# A nanobody against an actinomycete EthD domain-containing protein

The starting design was a nanobody (VHH) that lay across helices and neighbouring strands of an EthD domain-containing protein from Actinomycetes. All structures and binding outcomes here were predicted computationally, and none was measured in an experiment. Residues are numbered sequentially along each chain, without an antibody numbering scheme.

Target sequence: MSVKIVALITSKSELSRDEFLRYWNVEHPEYVWKLPELERYVQNPAIEHRTEWAYDGMAELWFPSVAAVAQAFASPEADAVREHEEEFIGDITWFLASESEIVPV

Starting nanobody: QWQLVESGGGLVQAGGSLRLSCTASGFTFRFYEMGWYRQTAGNEREWVAFITNRGSTKYADSVKGRFTISRDNAKNTVYLQMNSLKPEDTAVYYCAAGLGMGLILSWGQGTPVTVSS

CDR1 faced a charged helical patch of the target made of D79, R82, E83 and E86. In CDR2, the nanobody's R54 hydrogen-bonded to the target backbone at G90. CDR3 met a more hydrophobic surface, with L99 on target F73 and W94 and L105 on target A70, while framework residue W2 rested on target A74. This design was the first baseline. Each step made several substitutions in the nanobody, and only a variant that improved on the baseline replaced it.

## The charged helix and the surface around F73

Step 1 was Y32L/L99F/L103M. Y32 had hydrogen-bonded to target D79 and the F73 backbone and leaned on R82. L99 had packed against target F73 and W94, with a backbone hydrogen bond to the latter, and L103 had grazed target V66, V69, W94 and L96. The set was predicted to be harmless but no help, and the baseline stayed. L32 had no steady contact and F99 kept only F73, while M103 settled on target A70 and L96, possibly offsetting those losses.

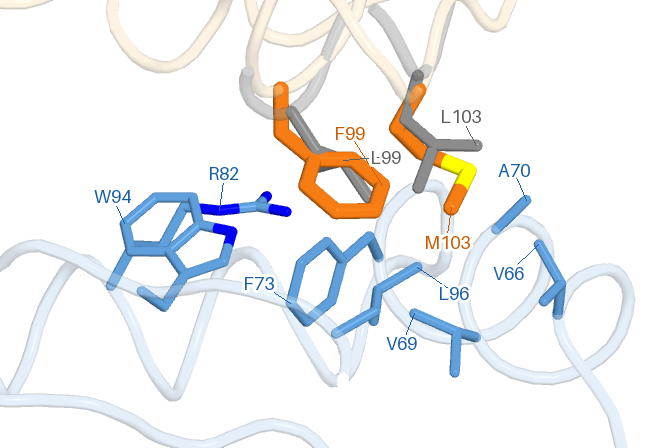
L99F and L103M near target A70, F73, W94 and L96, with old side chains in gray, new ones in orange and target residues in blue. In every panel, a dashed line is a polar contact in that particular model; the discussion ignores those that don't recur across predictions.

Step 2 tried F31L/Y32R/G102Q. F31 had lain against target D79, R82, E83 and E86, Y32 had bonded to D79 and F73, and G102 had no steady partner. The variant was a better predicted binder and became the baseline. R32 kept the bond to the F73 backbone and formed a salt bridge with D79, although it sat near the like charge of R82. L31 packed on the helix and made a backbone hydrogen bond to R82, and Q102 brushed target W94.

Elsewhere, the nanobody's R30 and E33 gained salt bridges to target E83 and R82 respectively, L103 packed on target V69, and L99 lost its backbone bond to W94. Better charge pairing along the helix was a plausible cause of the gain, but no substitution was tested alone.

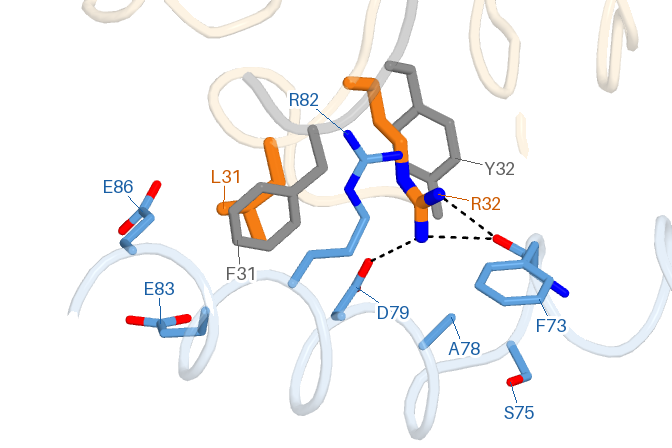
F31L and Y32R beside target F73, D79, R82, E83 and E86.

In step 3, T28I/E33D/L103V changed the residues that had, respectively, hydrogen-bonded to target D79, formed a salt bridge with R82, and packed on V69 and A70. Predicted binding was about the same, so the set was not kept. I28 lay against D79, V103 kept only A70, and the shorter D33 had no steady contact. A new hydrogen bond from Q102 to the backbone of target L96 may have helped balance the losses.

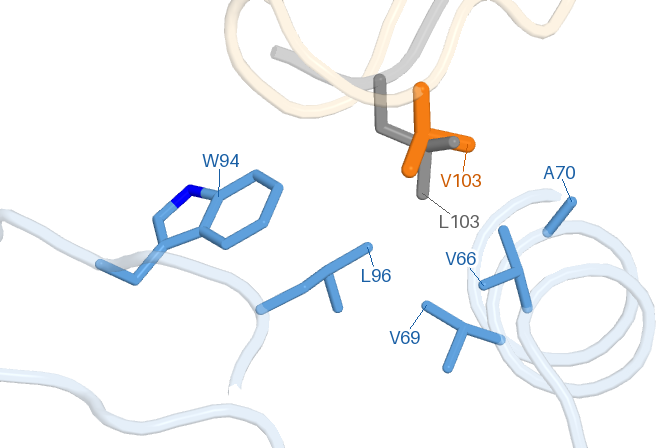
L103V among target V66, V69, A70, W94 and L96.

## Around R82 and W94

Step 4 introduced E33W/N53Y/G100L. E33 had paired with target R82, while N53 and G100 had only grazed target R82 and W94, respectively. The combination was predicted to destabilize the complex severely and was dropped. The variant could not be placed reliably on the target, leaving no new contacts to interpret. Three larger side chains may have been too much for the space.

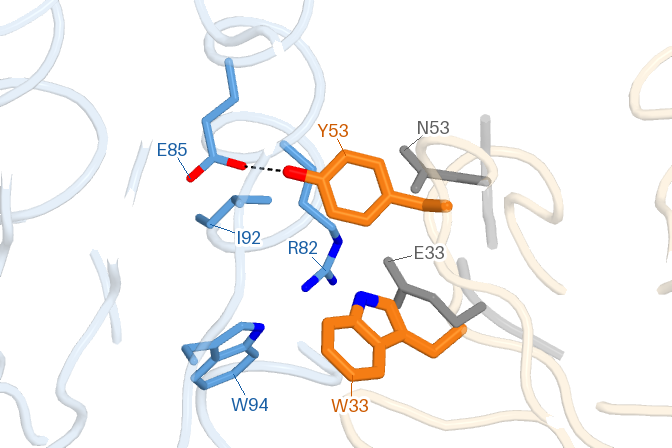
E33W and N53Y with target R82, E85, I92 and W94.

L31Y/G100L/L105A followed in step 5. L31 had rested on target D79, R82 and E86, G100 had skimmed W94, and L105 had covered A70 and F73. This was a poorer predicted binder and was set aside. Its position on the target was uncertain, so crowding at 31 or 100 and lost hydrophobic packing at 105 remained only possible explanations.

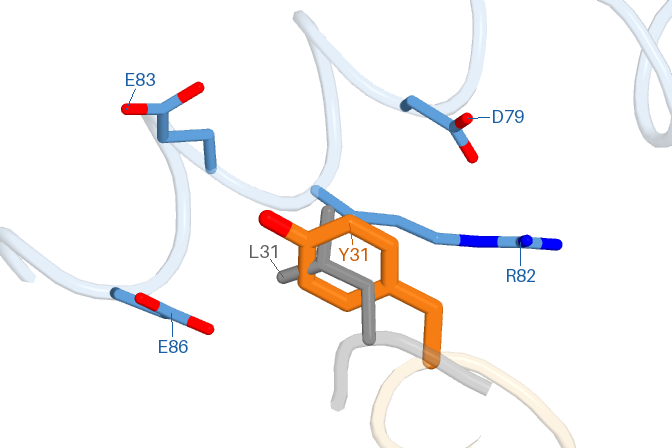
L31Y beside target D79, R82, E83 and E86.

Step 6, E33D/N53T, altered two neighbours of target R82: E33 had formed a salt bridge with it, and N53 had touched it lightly. The pair was predicted to be neutral, and the baseline stood. D33 only grazed target R82 and W94, T53 grazed R82, and the nanobody's T28 lost its hydrogen bond to D79. As in step 3, the salt bridge from position 33 appeared dispensable.

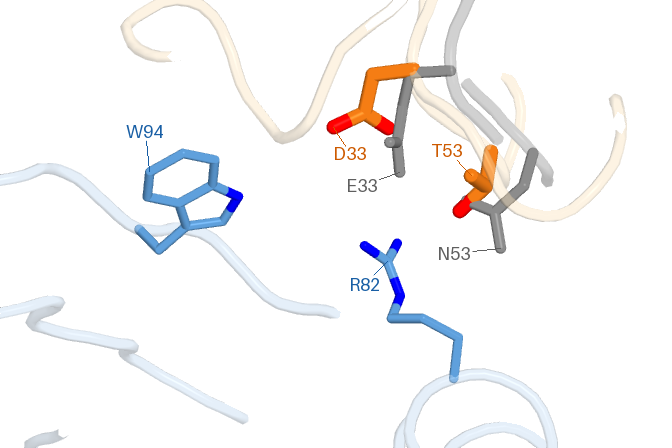
E33D and N53T next to target R82 and W94.

## CDR1 and the acidic side chains

Step 7 made R32E/R54H/L99Y. R32 had held target D79 and the F73 backbone, R54 had hydrogen-bonded to the backbone of target I89 and G90, and L99 had packed on F73 and W94. These substitutions were predicted to be very harmful and were discarded. No dependable binding mode emerged. A glutamate facing D79 would turn attraction into repulsion, though the other two changes could also have contributed.

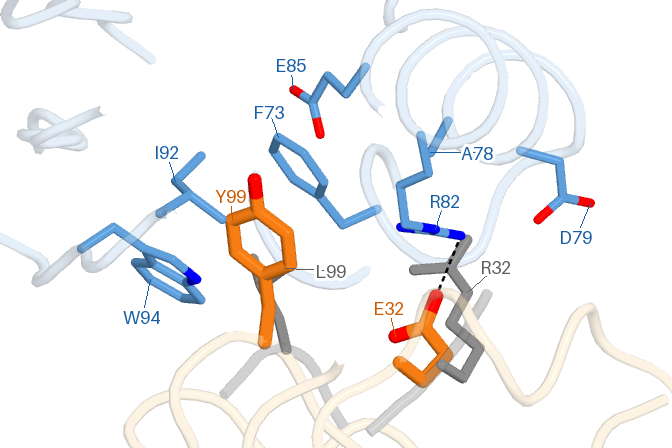
R32E and L99Y with target F73, D79, R82 and W94.

Step 8 used R32E/L103R, replacing the partner of target D79 and the leucine that had lain on target V69 and A70. The result was a far poorer predicted binder, with no settled orientation, and it was not kept. Besides the likely repulsion at D79, it would have brought a charge onto a nonpolar patch, where shedding water is costly.

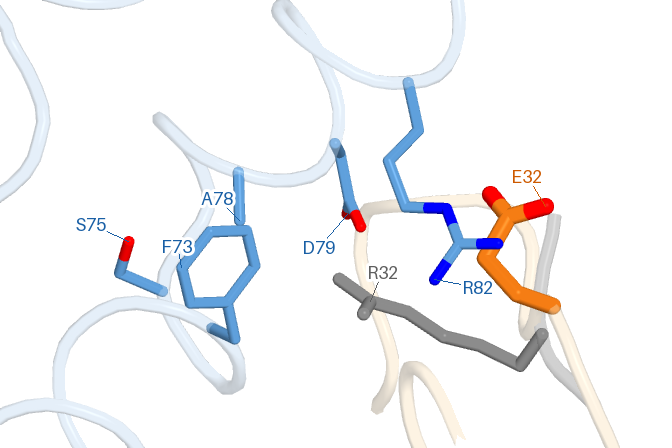
R32E near target F73, D79 and R82, with the variant laid onto the baseline's pose.

Step 9 was R30G/L31M/L99I. R30 had formed salt bridges with target E83 and E86, L31 had packed along the same helix, and L99 had sat on target F73 and W94. The set was predicted to destabilize the complex greatly and was rejected. The modelled interface was too uncertain to read, but glycine could not have maintained the salt bridges and might also have loosened CDR1.

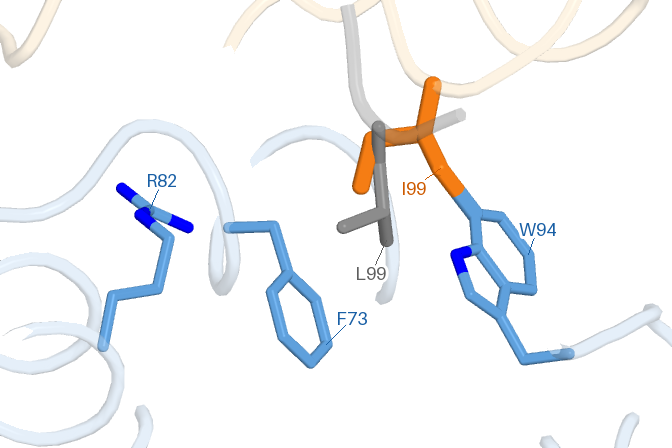
L99I beside target F73, R82 and W94.

In step 10, L31K/R32I/R54L replaced the leucine on the target's charged helix, the arginine paired with target D79, and the arginine bonded to target I89 and G90. Predicted binding was much poorer, leaving the baseline in place. No trustworthy contacts emerged. Isoleucine and leucine side chains cannot donate hydrogen bonds, and a new positive charge at 31 apparently did not make up for the arginines.

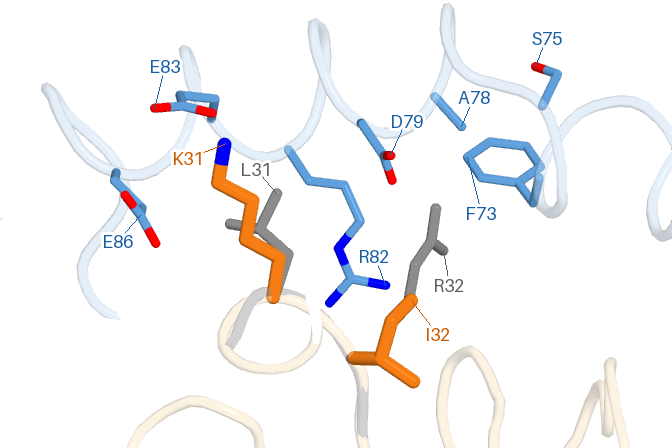
L31K and R32I near target D79, R82, E83 and E86, with the variant superposed on the baseline's pose.

## CDR3 and the neighbouring loops

Step 11 tested R54K/Q102P/L103I. R54 had bonded to the target backbone at I89 and G90, Q102 had brushed W94, and L103 had packed on V69 and A70. The changes were predicted to be harmful and were not carried forward. With the nanobody's placement in doubt, the cause was unclear. Lysine keeps arginine's charge but not its hydrogen-bonding geometry, and proline may have reshaped CDR3.

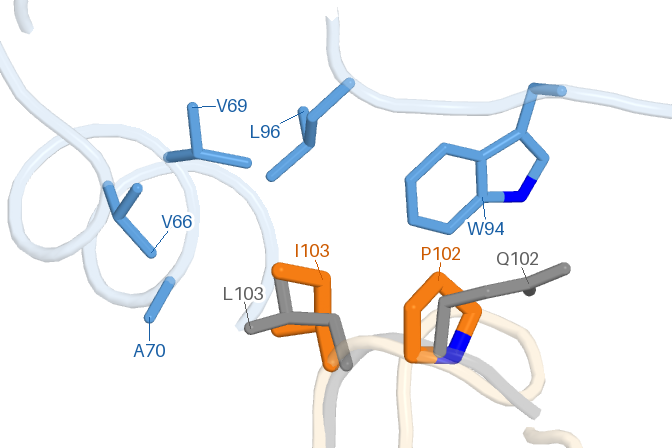
Q102P and L103I among target V69, A70, W94 and L96.

Step 12 brought in N53L/Q102L/L105K. N53 and Q102 had made glancing contact with target R82 and W94, respectively, whereas L105 had packed on target A70 and F73. A far poorer predicted binder resulted, and it was dropped. It had no well-defined pose, but a charged lysine would plausibly fit badly against that hydrophobic surface.

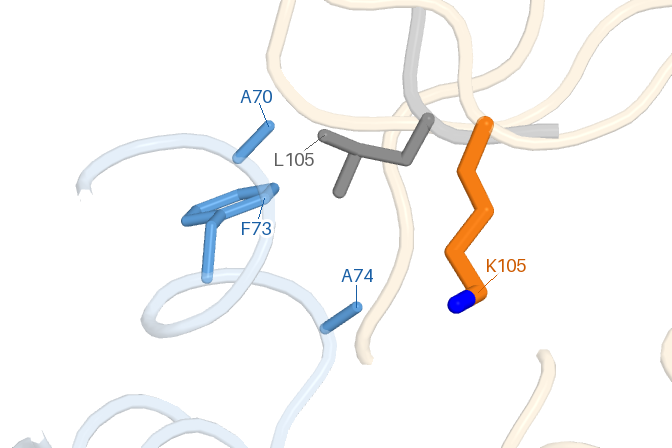
L105K with target A70, F73 and A74.

For step 13 the substitutions were T28H/R32E/G100Y. T28 and R32 had both engaged target D79, by a hydrogen bond and a salt bridge, and G100 had just reached target W94. They were predicted to destabilize the complex strongly, and the baseline held. The variant could not be positioned with confidence. Every set containing R32E had now fared very badly, consistent with repulsion from D79, although that substitution never appeared alone.

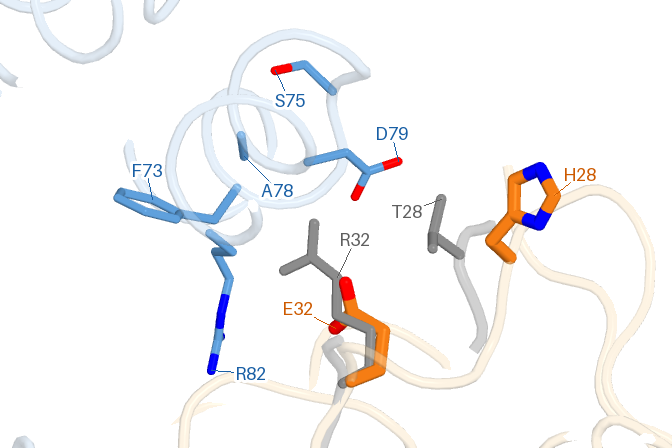
T28H and R32E near target F73, D79 and R82, with the variant overlaid on the baseline's pose.

Step 14 combined T28I/N53T/L103V. T28 had hydrogen-bonded to target D79, N53 had grazed R82, and L103 had lain on V69 and A70. The combination was predicted to be helpful and became the baseline. I28 packed against D79, T53 still grazed R82, and V103 sat on A70. The nanobody's Q102 now packed on target L96 and hydrogen-bonded to its backbone, and R30 added packing against target E86.

The smaller valine may have let CDR3 settle against the strand, since the same hydrogen bond accompanied L103V in step 3. That step had brought no gain, however, so the bond alone did not explain this one.

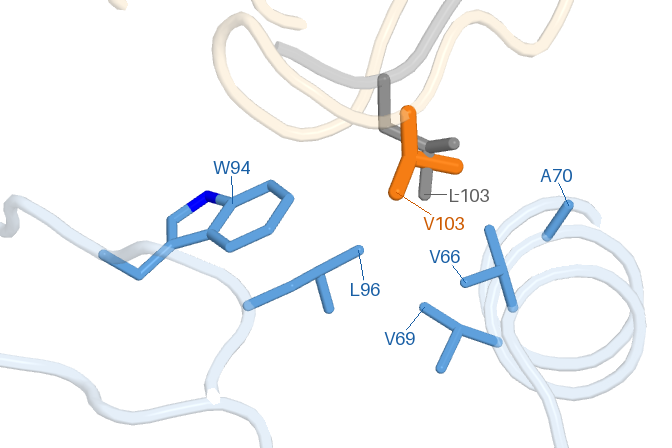
L103V beside target V66, V69, A70, W94 and L96.

## CDR1 and CDR2, from D79 to G90

Step 15 was R30N/R54M/Q102Y. R30 had paired with target E83 and E86, R54 had bonded to the backbone of I89 and G90, and Q102 to that of L96. The variant was a much poorer predicted binder and was discarded. Its contacts could not be assigned, but changing polar anchors in all three loops at once was a likely cause.

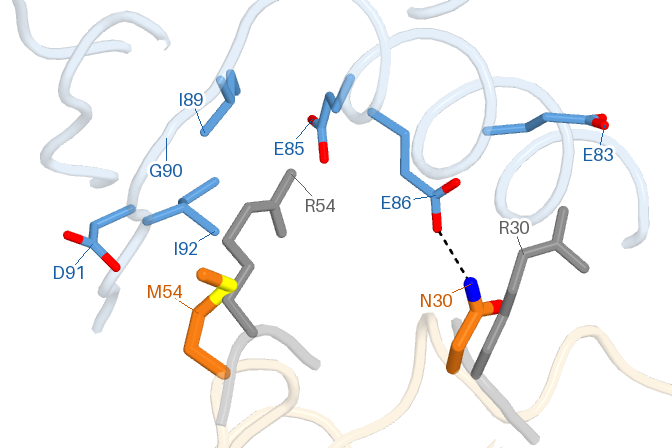
R30N and R54M with target E83, E86, I89 and G90.

Step 16 applied R30S/L31Y/V103L. R30 had bridged to target E83 and E86, L31 had packed on D79, R82 and E83, and V103 on A70. This set was predicted to be highly harmful and was not retained. No reliable arrangement was found. Serine lacks the reach and charge to pair with the glutamates, and tyrosine, also present in step 5, may have suited position 31 poorly.

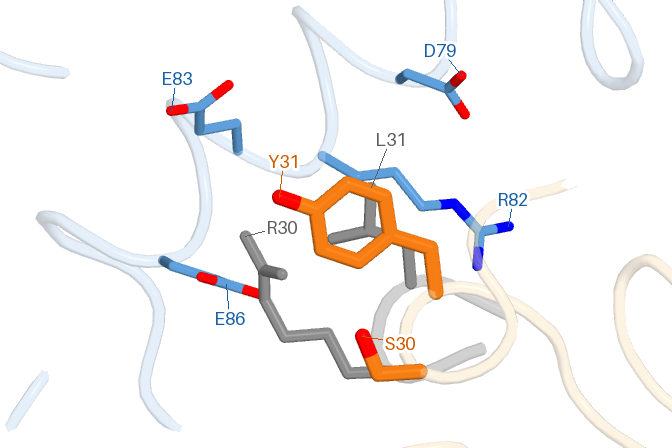
R30S and L31Y beside target D79, R82, E83 and E86.

In step 17, I28T/L31F/R32L changed three residues that had all touched target D79, the first two by packing and R32 by a salt bridge. It was predicted to destabilize the complex markedly and was dropped, with its pose unresolved. Loss of the salt bridge was a reasonable suspect. Leucine at 32 had been tolerated in step 1, but there it replaced a tyrosine in a design that had no such bridge to lose.

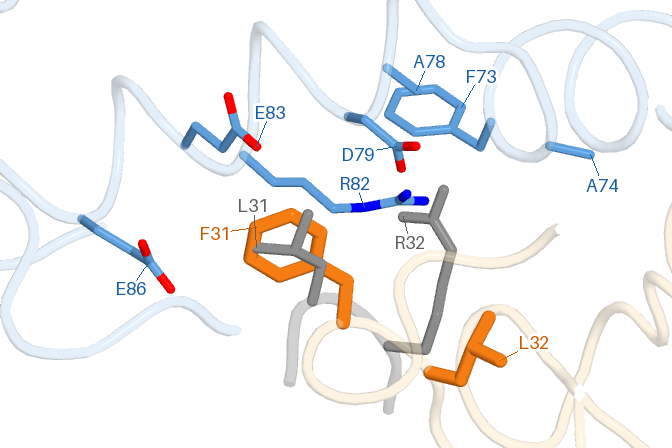
L31F and R32L near target F73, D79, R82 and E83.

Step 18 tried E33D/T52S. E33 had formed a salt bridge with target R82, and T52 had made no steady contact with the target. The variant was a far better predicted binder and became the baseline. D33 merely brushed target W94, and S52 had no steady partner. Elsewhere, L99 gained packing on target I5, V103 on V69 and L105 on F73, and R32 no longer sat close to the positive charge of target R82.

The shorter side chains may have acted indirectly, letting the loops seat more closely. Because E33D had brought no gain in steps 3 and 6, the benefit might have come from T52S, from the pair, or from their fit with the substitutions of step 14.

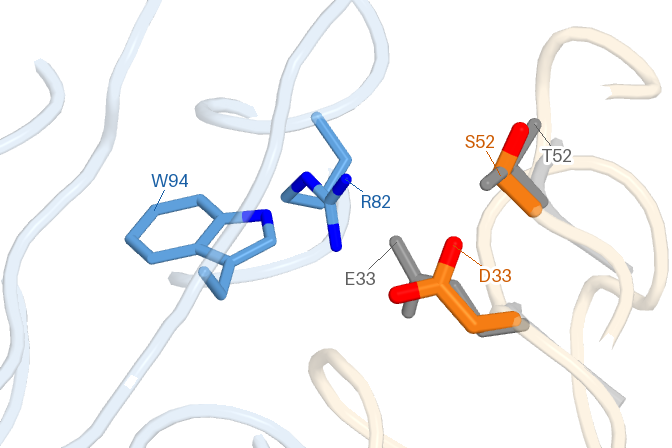
E33D and T52S with target R82 and W94.

Step 19 introduced I28A/R30L/R54G. I28 had packed on target D79, R30 had paired with E83 and E86, and R54 had bonded to the backbone of I89 and G90. The substitutions were predicted to be severely harmful and were rejected. The nanobody had no clear placement, probably because the new side chains could supply none of the arginines' polar contacts.

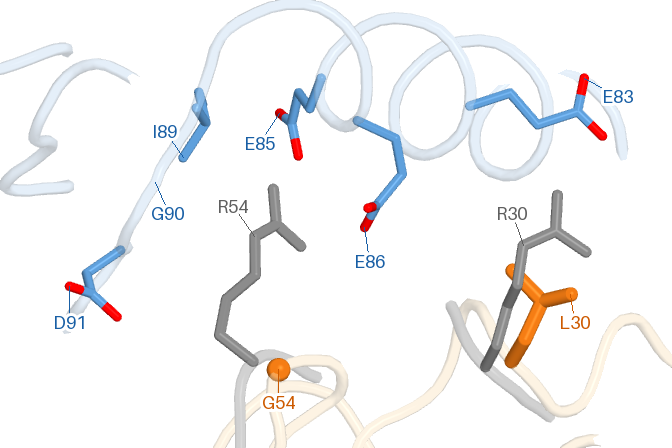
R30L and R54G beside target E83, E86, I89 and G90.

## The whole interface

The best design came from step 18 and carried T28I/F31L/Y32R/E33D/T52S/N53T/G102Q/L103V. It was a far better predicted binder than the starting nanobody, and its interface was modelled with confidence.

Final nanobody: QWQLVESGGGLVQAGGSLRLSCTASGFIFRLRDMGWYRQTAGNEREWVAFISTRGSTKYADSVKGRFTISRDNAKNTVYLQMNSLKPEDTAVYYCAAGLGMQVILSWGQGTPVTVSS

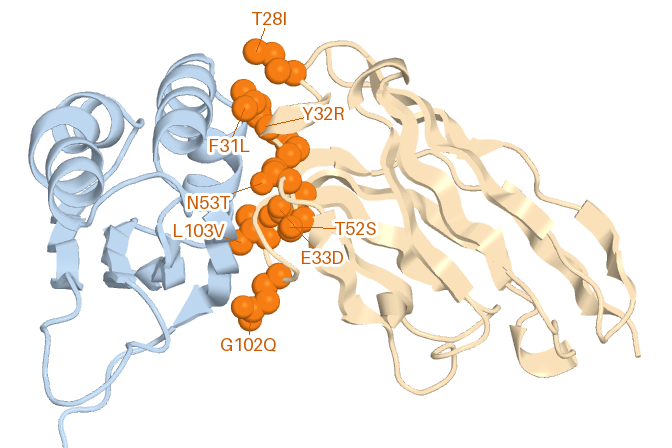
The whole final complex, with the target in pale blue, the nanobody in pale orange and side chains that differ from the start as orange spheres.

The predictions favored three arginines on the binder: R30 for target E83 and E86, R32 for target D79 and the F73 backbone, and R54 for the target backbone at I89 and G90. Aliphatic side chains at 28 and 31 packed along the charged helix. In CDR3, the favored design placed hydrophobic L99, V103 and L105 over the target surface formed by I5, V69, A70, F73, W94 and L96, with Q102 hydrogen-bonding to the L96 backbone. Small residues at 33, 52 and 53 went with the best predicted binding despite making little contact.

The predictions argued against a negative charge opposite target D79, against replacing any of the three arginines, against charged residues at binder positions 103 and 105, and against bulky ones at 33, 53 and 100 or tyrosine at 31. Since every step changed several residues, these preferences were inferred from combinations and were best supported where the same pattern recurred, as it did for the arginines.